Engineer: The target is UPF0310 protein SAMN05444484_101355 from Flavobacterium, possibly one domain of it: MSRYWIAAISKEHAQLAINGNFIQVCHGKEAPLKRMKQDDYILIYSSKIKMTENEKYQMFTALGKVSDDRVYSFQMTEQFKPFRRNIEFLKCNEVSILPMIENLEFITDKKHWGYPFRYGFFEINENDFNFITSKMICDETILANRK
The starting design is a 93-residue minibinder: QEYEEDLSDEELLKMLKKDLASRKEYFKENGDEAVRDFLDLVTNVLAETKEDRELAYEIYKIFRDFLRENGYDEIAKEFLEEFRSFFPDYEDQ

Folding the sequences together gives this model.
């Protein structure tokens, strides 16, 4: 049974993830990635285009499937060796979260809807996943084969 | 406009305290690894708060106090080391 995840990542970093077929979460931590399994799904939410800017973007920017069981370290710089997990990213449209807030079950306090994203990585239920992806108009063959 | 993504400092602290309290029984049932897994996520909260030293210290203290009060002393030491990666000059009490 597949599980469903959200990672909160800037759009700039989401593009790097898509181009490299990987995900890094929580400043490169290993343990969050180990909670996932092959064939799980992940959505990327991007509050901003770049982490260093104040302008809001507030879009779901990517959808992917965990493509294998490996969690591995990668030497990005001399001082930074984050953990990664391989992701097969699906073709989809970006969609605003704003019209969805009232319908999303993982947002338990609608006035404080940004709170869960502060953790950077968390699990969601199938209803929320289906609701978000129905707006992204993703490759339905992949979603239809989830069982 | 009424529903901004960002929380005020007061709102964030309130939500973190409530969330932590709600996880107490889960941690007792699932052991130290569950606590460590959660603290990895808290590290992300701290990283995004590091330009607000006063707020970051308040967040750290909330989780430090919880860890000490509930018998997670070794994890509290690990958490301090992680916090010092953001604030090397911090003196714990």
Where do the two meet?

Analyst: The target offers a run from D109 to Y119, with Y115 and Y119 as its aromatic centre, flanked by lysines K29, K56, K110 and K111. The binder covers it with its N-terminal loop and helices 1 and 2, while E82 on helix 4 reaches K29. Structures and binding verdicts alike are computed predictions, not measurements.

Engineer: Round one is E5Y. In the N-terminal loop, E5 hydrogen-bonds to target Y45, S47 and Q58, packs against Y45 and W113, and forms a salt bridge with K56. What does tyrosine do?

Analyst: It is predicted to weaken binding by a large margin, so the start remains the current lead. The modelled pose shifts, and Y5 only grazes target K48 and R118. Tyrosine is bulkier and has no negative charge to pair with K56, which probably explains much of the loss.

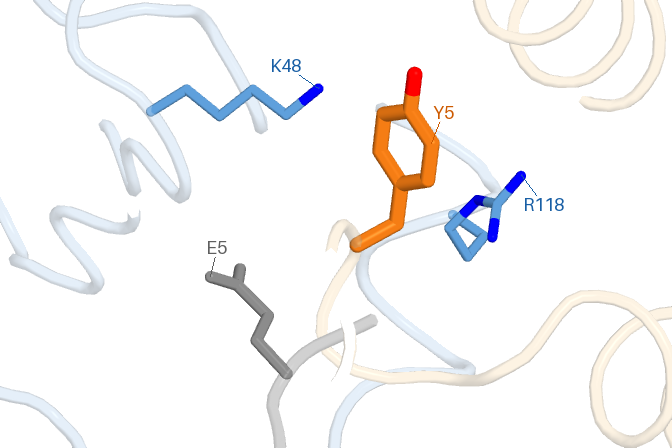
E5Y, with the old side chain in gray, the new one in orange and target residues K48 and R118 in blue. Dashes in these pictures mark polar contacts in a single prediction; the text counts only contacts that most of the models share.

Engineer: Next, L16A on helix 1. L16 packs against target Y115 and Y119. Does trimming it matter?

Analyst: The modelled interaction hardly changes, and the lead stays. A16 makes only slight contact with Y115, and nearby N44 loses its hydrogen bond to the backbone of R118. Those losses would suggest a weaker interface, so the contacts don't explain the level result.

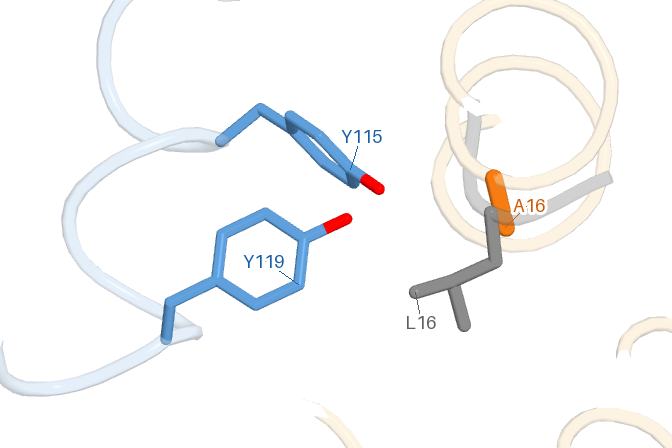
L16A on helix 1, beside target Y115 and Y119.

Engineer: Back to position 5 with E5Q, which removes the charge but keeps a similar size. The glutamate still has its K56 salt bridge and its hydrogen bonds to Y45, S47 and Q58. Is polarity enough?

Analyst: Not by this prediction: the modelled interface deteriorates, though less than with tyrosine, and the swap is dropped. Q5 keeps a hydrogen bond to Y45 and packing on W113, but the salt bridge is gone. Losing the negative charge beside a lysine is the likely cost.

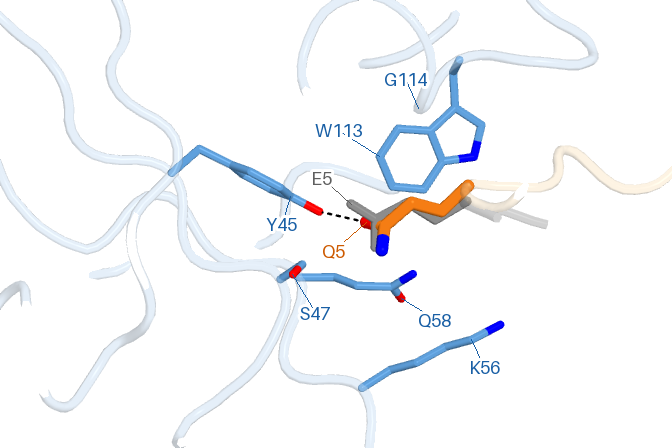
E5Q in the N-terminal loop, with target Y45, S47, K56, Q58, W113 and G114.

Engineer: Now L41M on helix 2, where L41 packs against target Y119. One hydrophobic side chain replaces another.

Analyst: This swap is predicted to strengthen binding, and L41M becomes the current lead. M41 still packs on Y119, and neighbouring D37 now packs on R35. Methionine's more flexible chain may suit the aromatic surface better, but the contacts at position 41 look the same on paper.

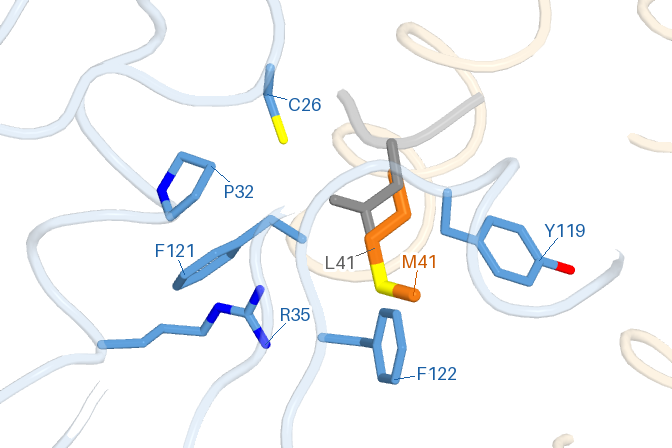
L41M on helix 2, with target C26, P32, R35, Y119, F121 and F122.

Engineer: On that lead, take E81K on helix 4. E81 has no steady contact with the target. Does reversing its charge register?

Analyst: Barely; the modelled interaction holds level and the lead is unchanged. K81 doesn't touch the target steadily either. Y3 loses its contacts with E102 in this model, at no visible cost. A side chain away from the interface probably has little direct say.

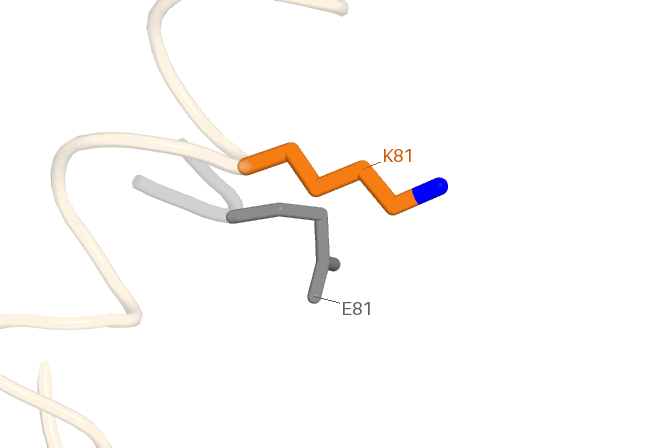
E81K on helix 4, with no target residue close enough to be drawn.

Engineer: E4N comes next. E4, in the N-terminal loop, shares a backbone-to-backbone hydrogen bond with target K111.

Analyst: No real change in predicted binding, so the lead stands. N4 loses that bond and only brushes K111 and W113. The glutamate's side chain had no listed contact of its own, which may be why replacing it matters little.

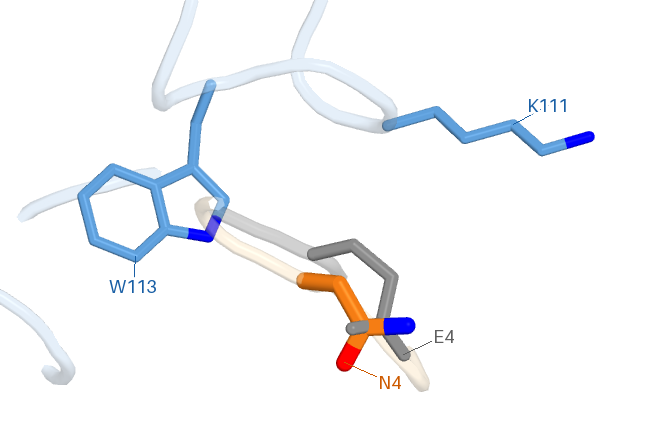
E4N in the N-terminal loop, near target K111 and W113.

Engineer: What about Y3F, in the same loop? Y3 hydrogen-bonds to target E102 and packs on E102 and K110. Phenylalanine keeps the ring but drops the hydroxyl.

Analyst: The modelled interface neither improves nor deteriorates noticeably, and the swap isn't carried forward. F3 can't make the side-chain hydrogen bond and merely skims W113. By inference, the tyrosine's contacts at this edge contribute little to the prediction.

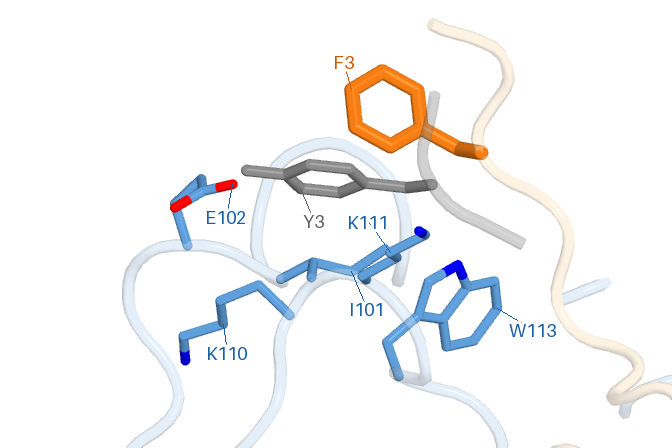
Y3F in the N-terminal loop, with target I101, E102, K110, K111 and W113.

Engineer: Position 16 again, with L16V. The leucine packs on Y115 and Y119, and valine is smaller but still hydrophobic.

Analyst: Here the modelled interaction gets weaker, and the lead keeps L16. V16 just touches Y115, while D40 loses its salt bridge with K29. Lost packing could contribute, but alanine is smaller still and came out level on the earlier lead, so size alone doesn't account for it.

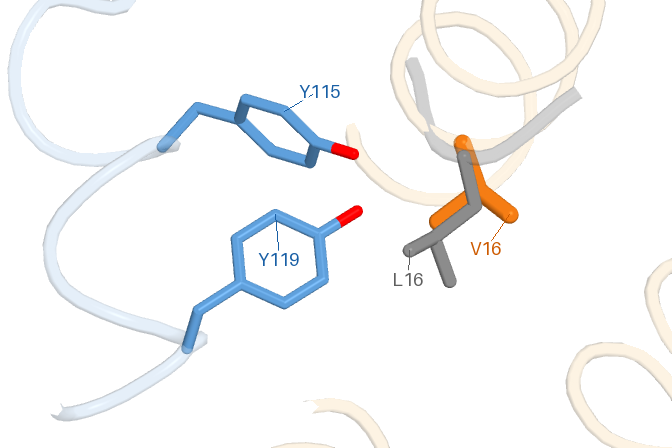
L16V on helix 1, beside target Y115 and Y119.

Engineer: Then M15Y, also on helix 1. M15 packs against target D109 and Y115, and its backbone hydrogen-bonds to Y115. Can a large aromatic with a hydroxyl fit?

Analyst: It comes out about even, so the lead doesn't move. Y15 packs on D109 and H112 and hydrogen-bonds to both, but L16 and D19 lose contacts with Y115. New polar contacts may be offsetting those losses.

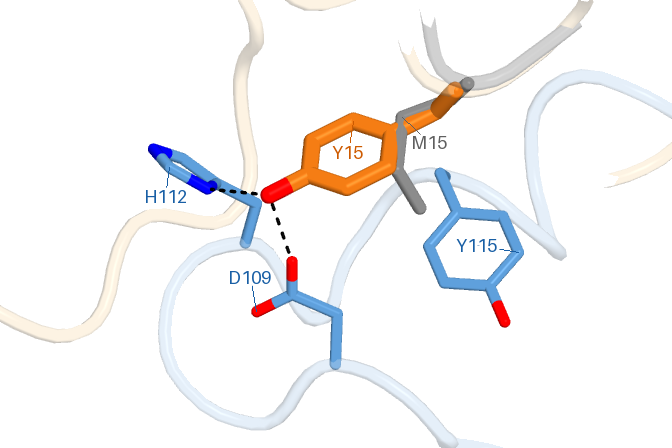
M15Y on helix 1, with target D109, H112 and Y115.

Engineer: Consider N44L on helix 2. N44 packs on target Y119, and its side chain hydrogen-bonds to the backbone of R118.

Analyst: Binding is predicted to weaken, and N44 stays in the lead. L44 packs on C26 and Y119 but can't replace the hydrogen bond. Extra greasy contact apparently doesn't repay the lost polar one.

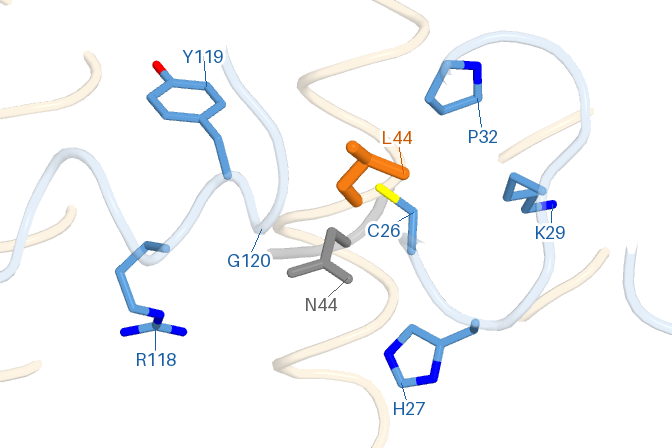
N44L on helix 2, with target C26, H27, K29, P32, R118, Y119 and G120.

Engineer: Now the first residue, Q1E. Q1 only skims target K111, and glutamate would bring a negative charge near that lysine.

Analyst: The charge finds its partner, yet the modelled interaction is essentially unchanged and the lead remains. E1 forms a salt bridge with K111. At the chain's very end, such a contact may add little.

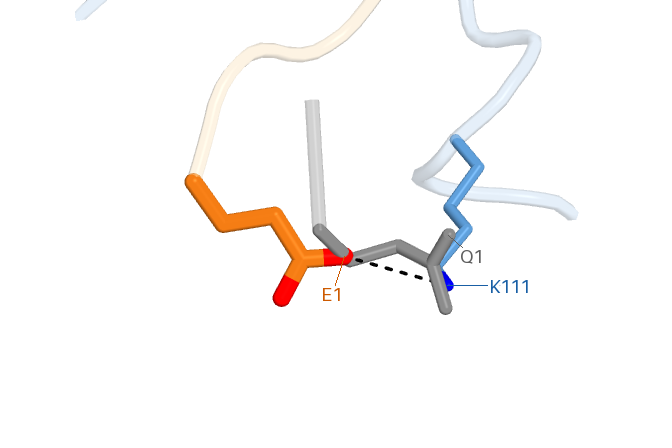
Q1E at the binder's N-terminus, with target K111.

Engineer: The lead carries M41, packed on Y119. Would M41F stack better against that tyrosine?

Analyst: The modelled interface deteriorates, so methionine is kept. F41 reaches Y115, R118 and Y119, more than before, but L16 loses its packing on both tyrosines. The bulky, rigid ring probably displaces neighbouring contacts.

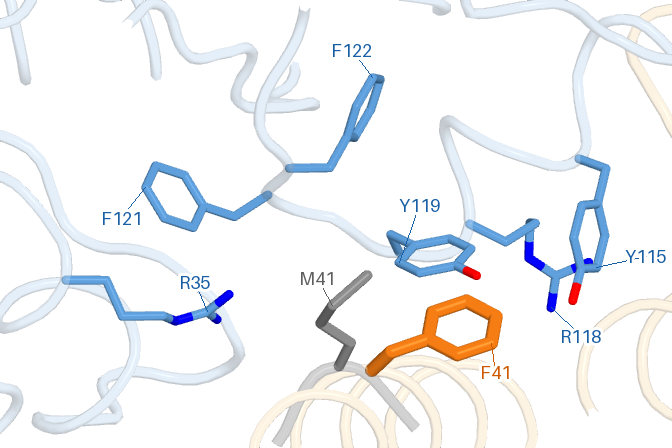
M41F on helix 2, with target R35, Y115, R118, Y119, F121 and F122.

Engineer: Further along helix 2 is E48Y. In this lead E48 makes only light contact with target R118.

Analyst: Tyrosine makes the modelled interaction weaker, and the swap is set aside. Y48 packs on H27 and M51, so it gains surface contact. It also gives up a negative charge near R118, a plausible reason for the drop.

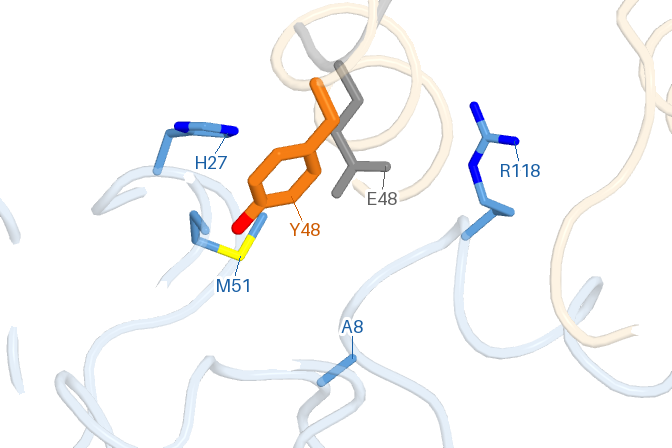
E48Y on helix 2, with target A8, H27, M51 and R118.

Engineer: T49V is next door. T49 lies lightly against R118, and valine has nearly the same size without the hydroxyl.

Analyst: The modelled interface improves, and L41M+T49V is the new current lead. V49 touches R118 just as lightly. Elsewhere, K18 pairs with D109 and D40 with R35 in new salt bridges, while M15 loses its backbone hydrogen bond to Y115. The contacts at position 49 itself don't explain the gain.

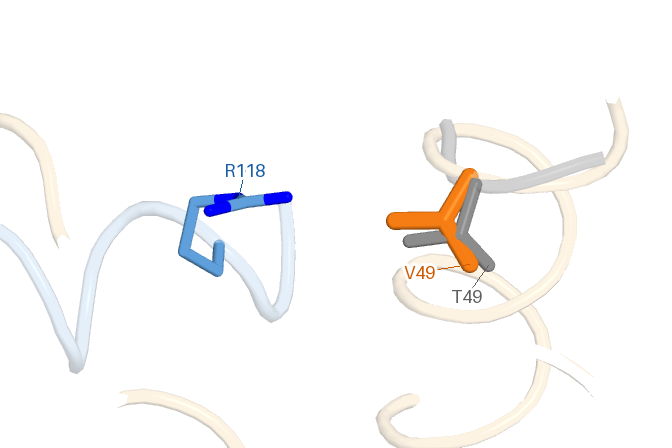
T49V on helix 2, near target R118.

Engineer: With that lead, M15W. M15 now packs on target D109, H112 and Y115. How does the largest aromatic fare?

Analyst: Predicted binding weakens greatly, and M15 stays. W15 packs on Y115 and Y119, but the salt bridges from E5 to K56 and from K18 to D109 both disappear. Tryptophan's bulk likely disturbs the surrounding fit.

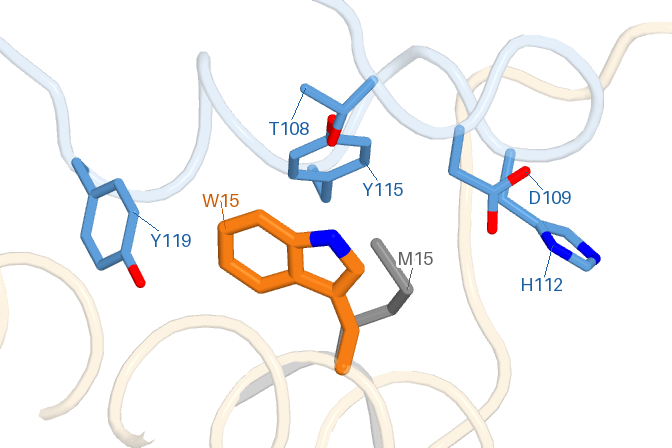
M15W on helix 1, with target T108, D109, H112, Y115 and Y119.

Engineer: And E48D? The glutamate lightly touches H27 and R118; aspartate keeps the charge on a shorter side chain.

Analyst: It is predicted to weaken binding, leaving the lead as it was. D48 hydrogen-bonds to H27 but no longer touches R118. The shorter reach is a likely reason, since the charge is unchanged.

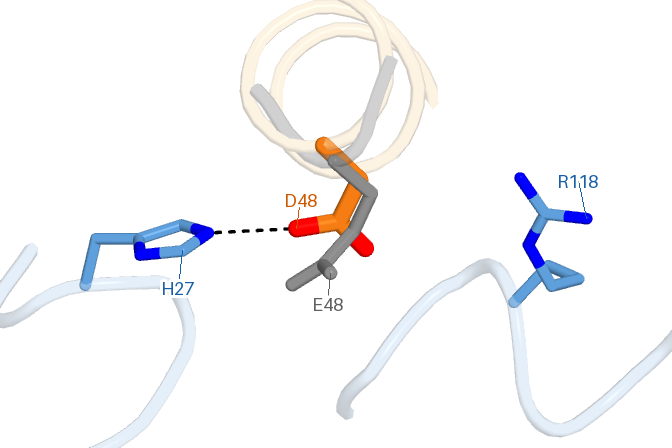
E48D on helix 2, with target H27 and R118.

Engineer: Which design stands best overall, then?

Analyst: L41M+T49V, whose modelled interaction is far stronger than the start's. Its sequence is: QEYEEDLSDEELLKMLKKDLASRKEYFKENGDEAVRDFLDMVTNVLAEVKEDRELAYEIYKIFRDFLRENGYDEIAKEFLEEFRSFFPDYEDQ

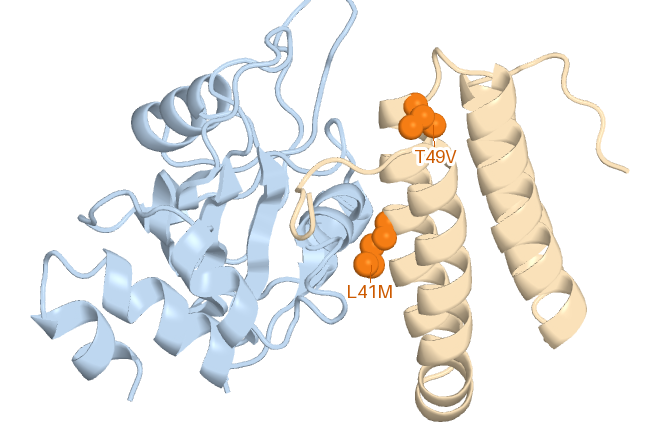
The whole final complex, with the target in pale blue, the binder in pale orange and the side chains that differ from the start as orange spheres.

Engineer: What does this target want from a binder?

Analyst: The predictions favor a negative charge facing K56: at position 5, glutamate beats both glutamine and tyrosine. Against Y115 and Y119 they favor flexible hydrophobic side chains. Methionine does best at 41, ahead of leucine and phenylalanine; at 15 it matches tyrosine and far outdoes tryptophan. Position 16 is less clear, since alanine holds level but valine loses ground.

On helix 2, keep a polar side chain at 44 that can hydrogen-bond to the target's backbone, and glutamate at 48, where both charge and length seem to count. Valine is favored at 49, for reasons the contacts leave open. D37 and D40 facing R35, K18 facing D109, and D6 and E82 facing lysines also fit the site's charges, though no swap tests them. Positions 1, 3, 4 and 81 tolerate the single changes tried. Above all, avoid trading a well-placed charge or hydrogen bond for bulk: more contact often comes with weaker predicted binding here.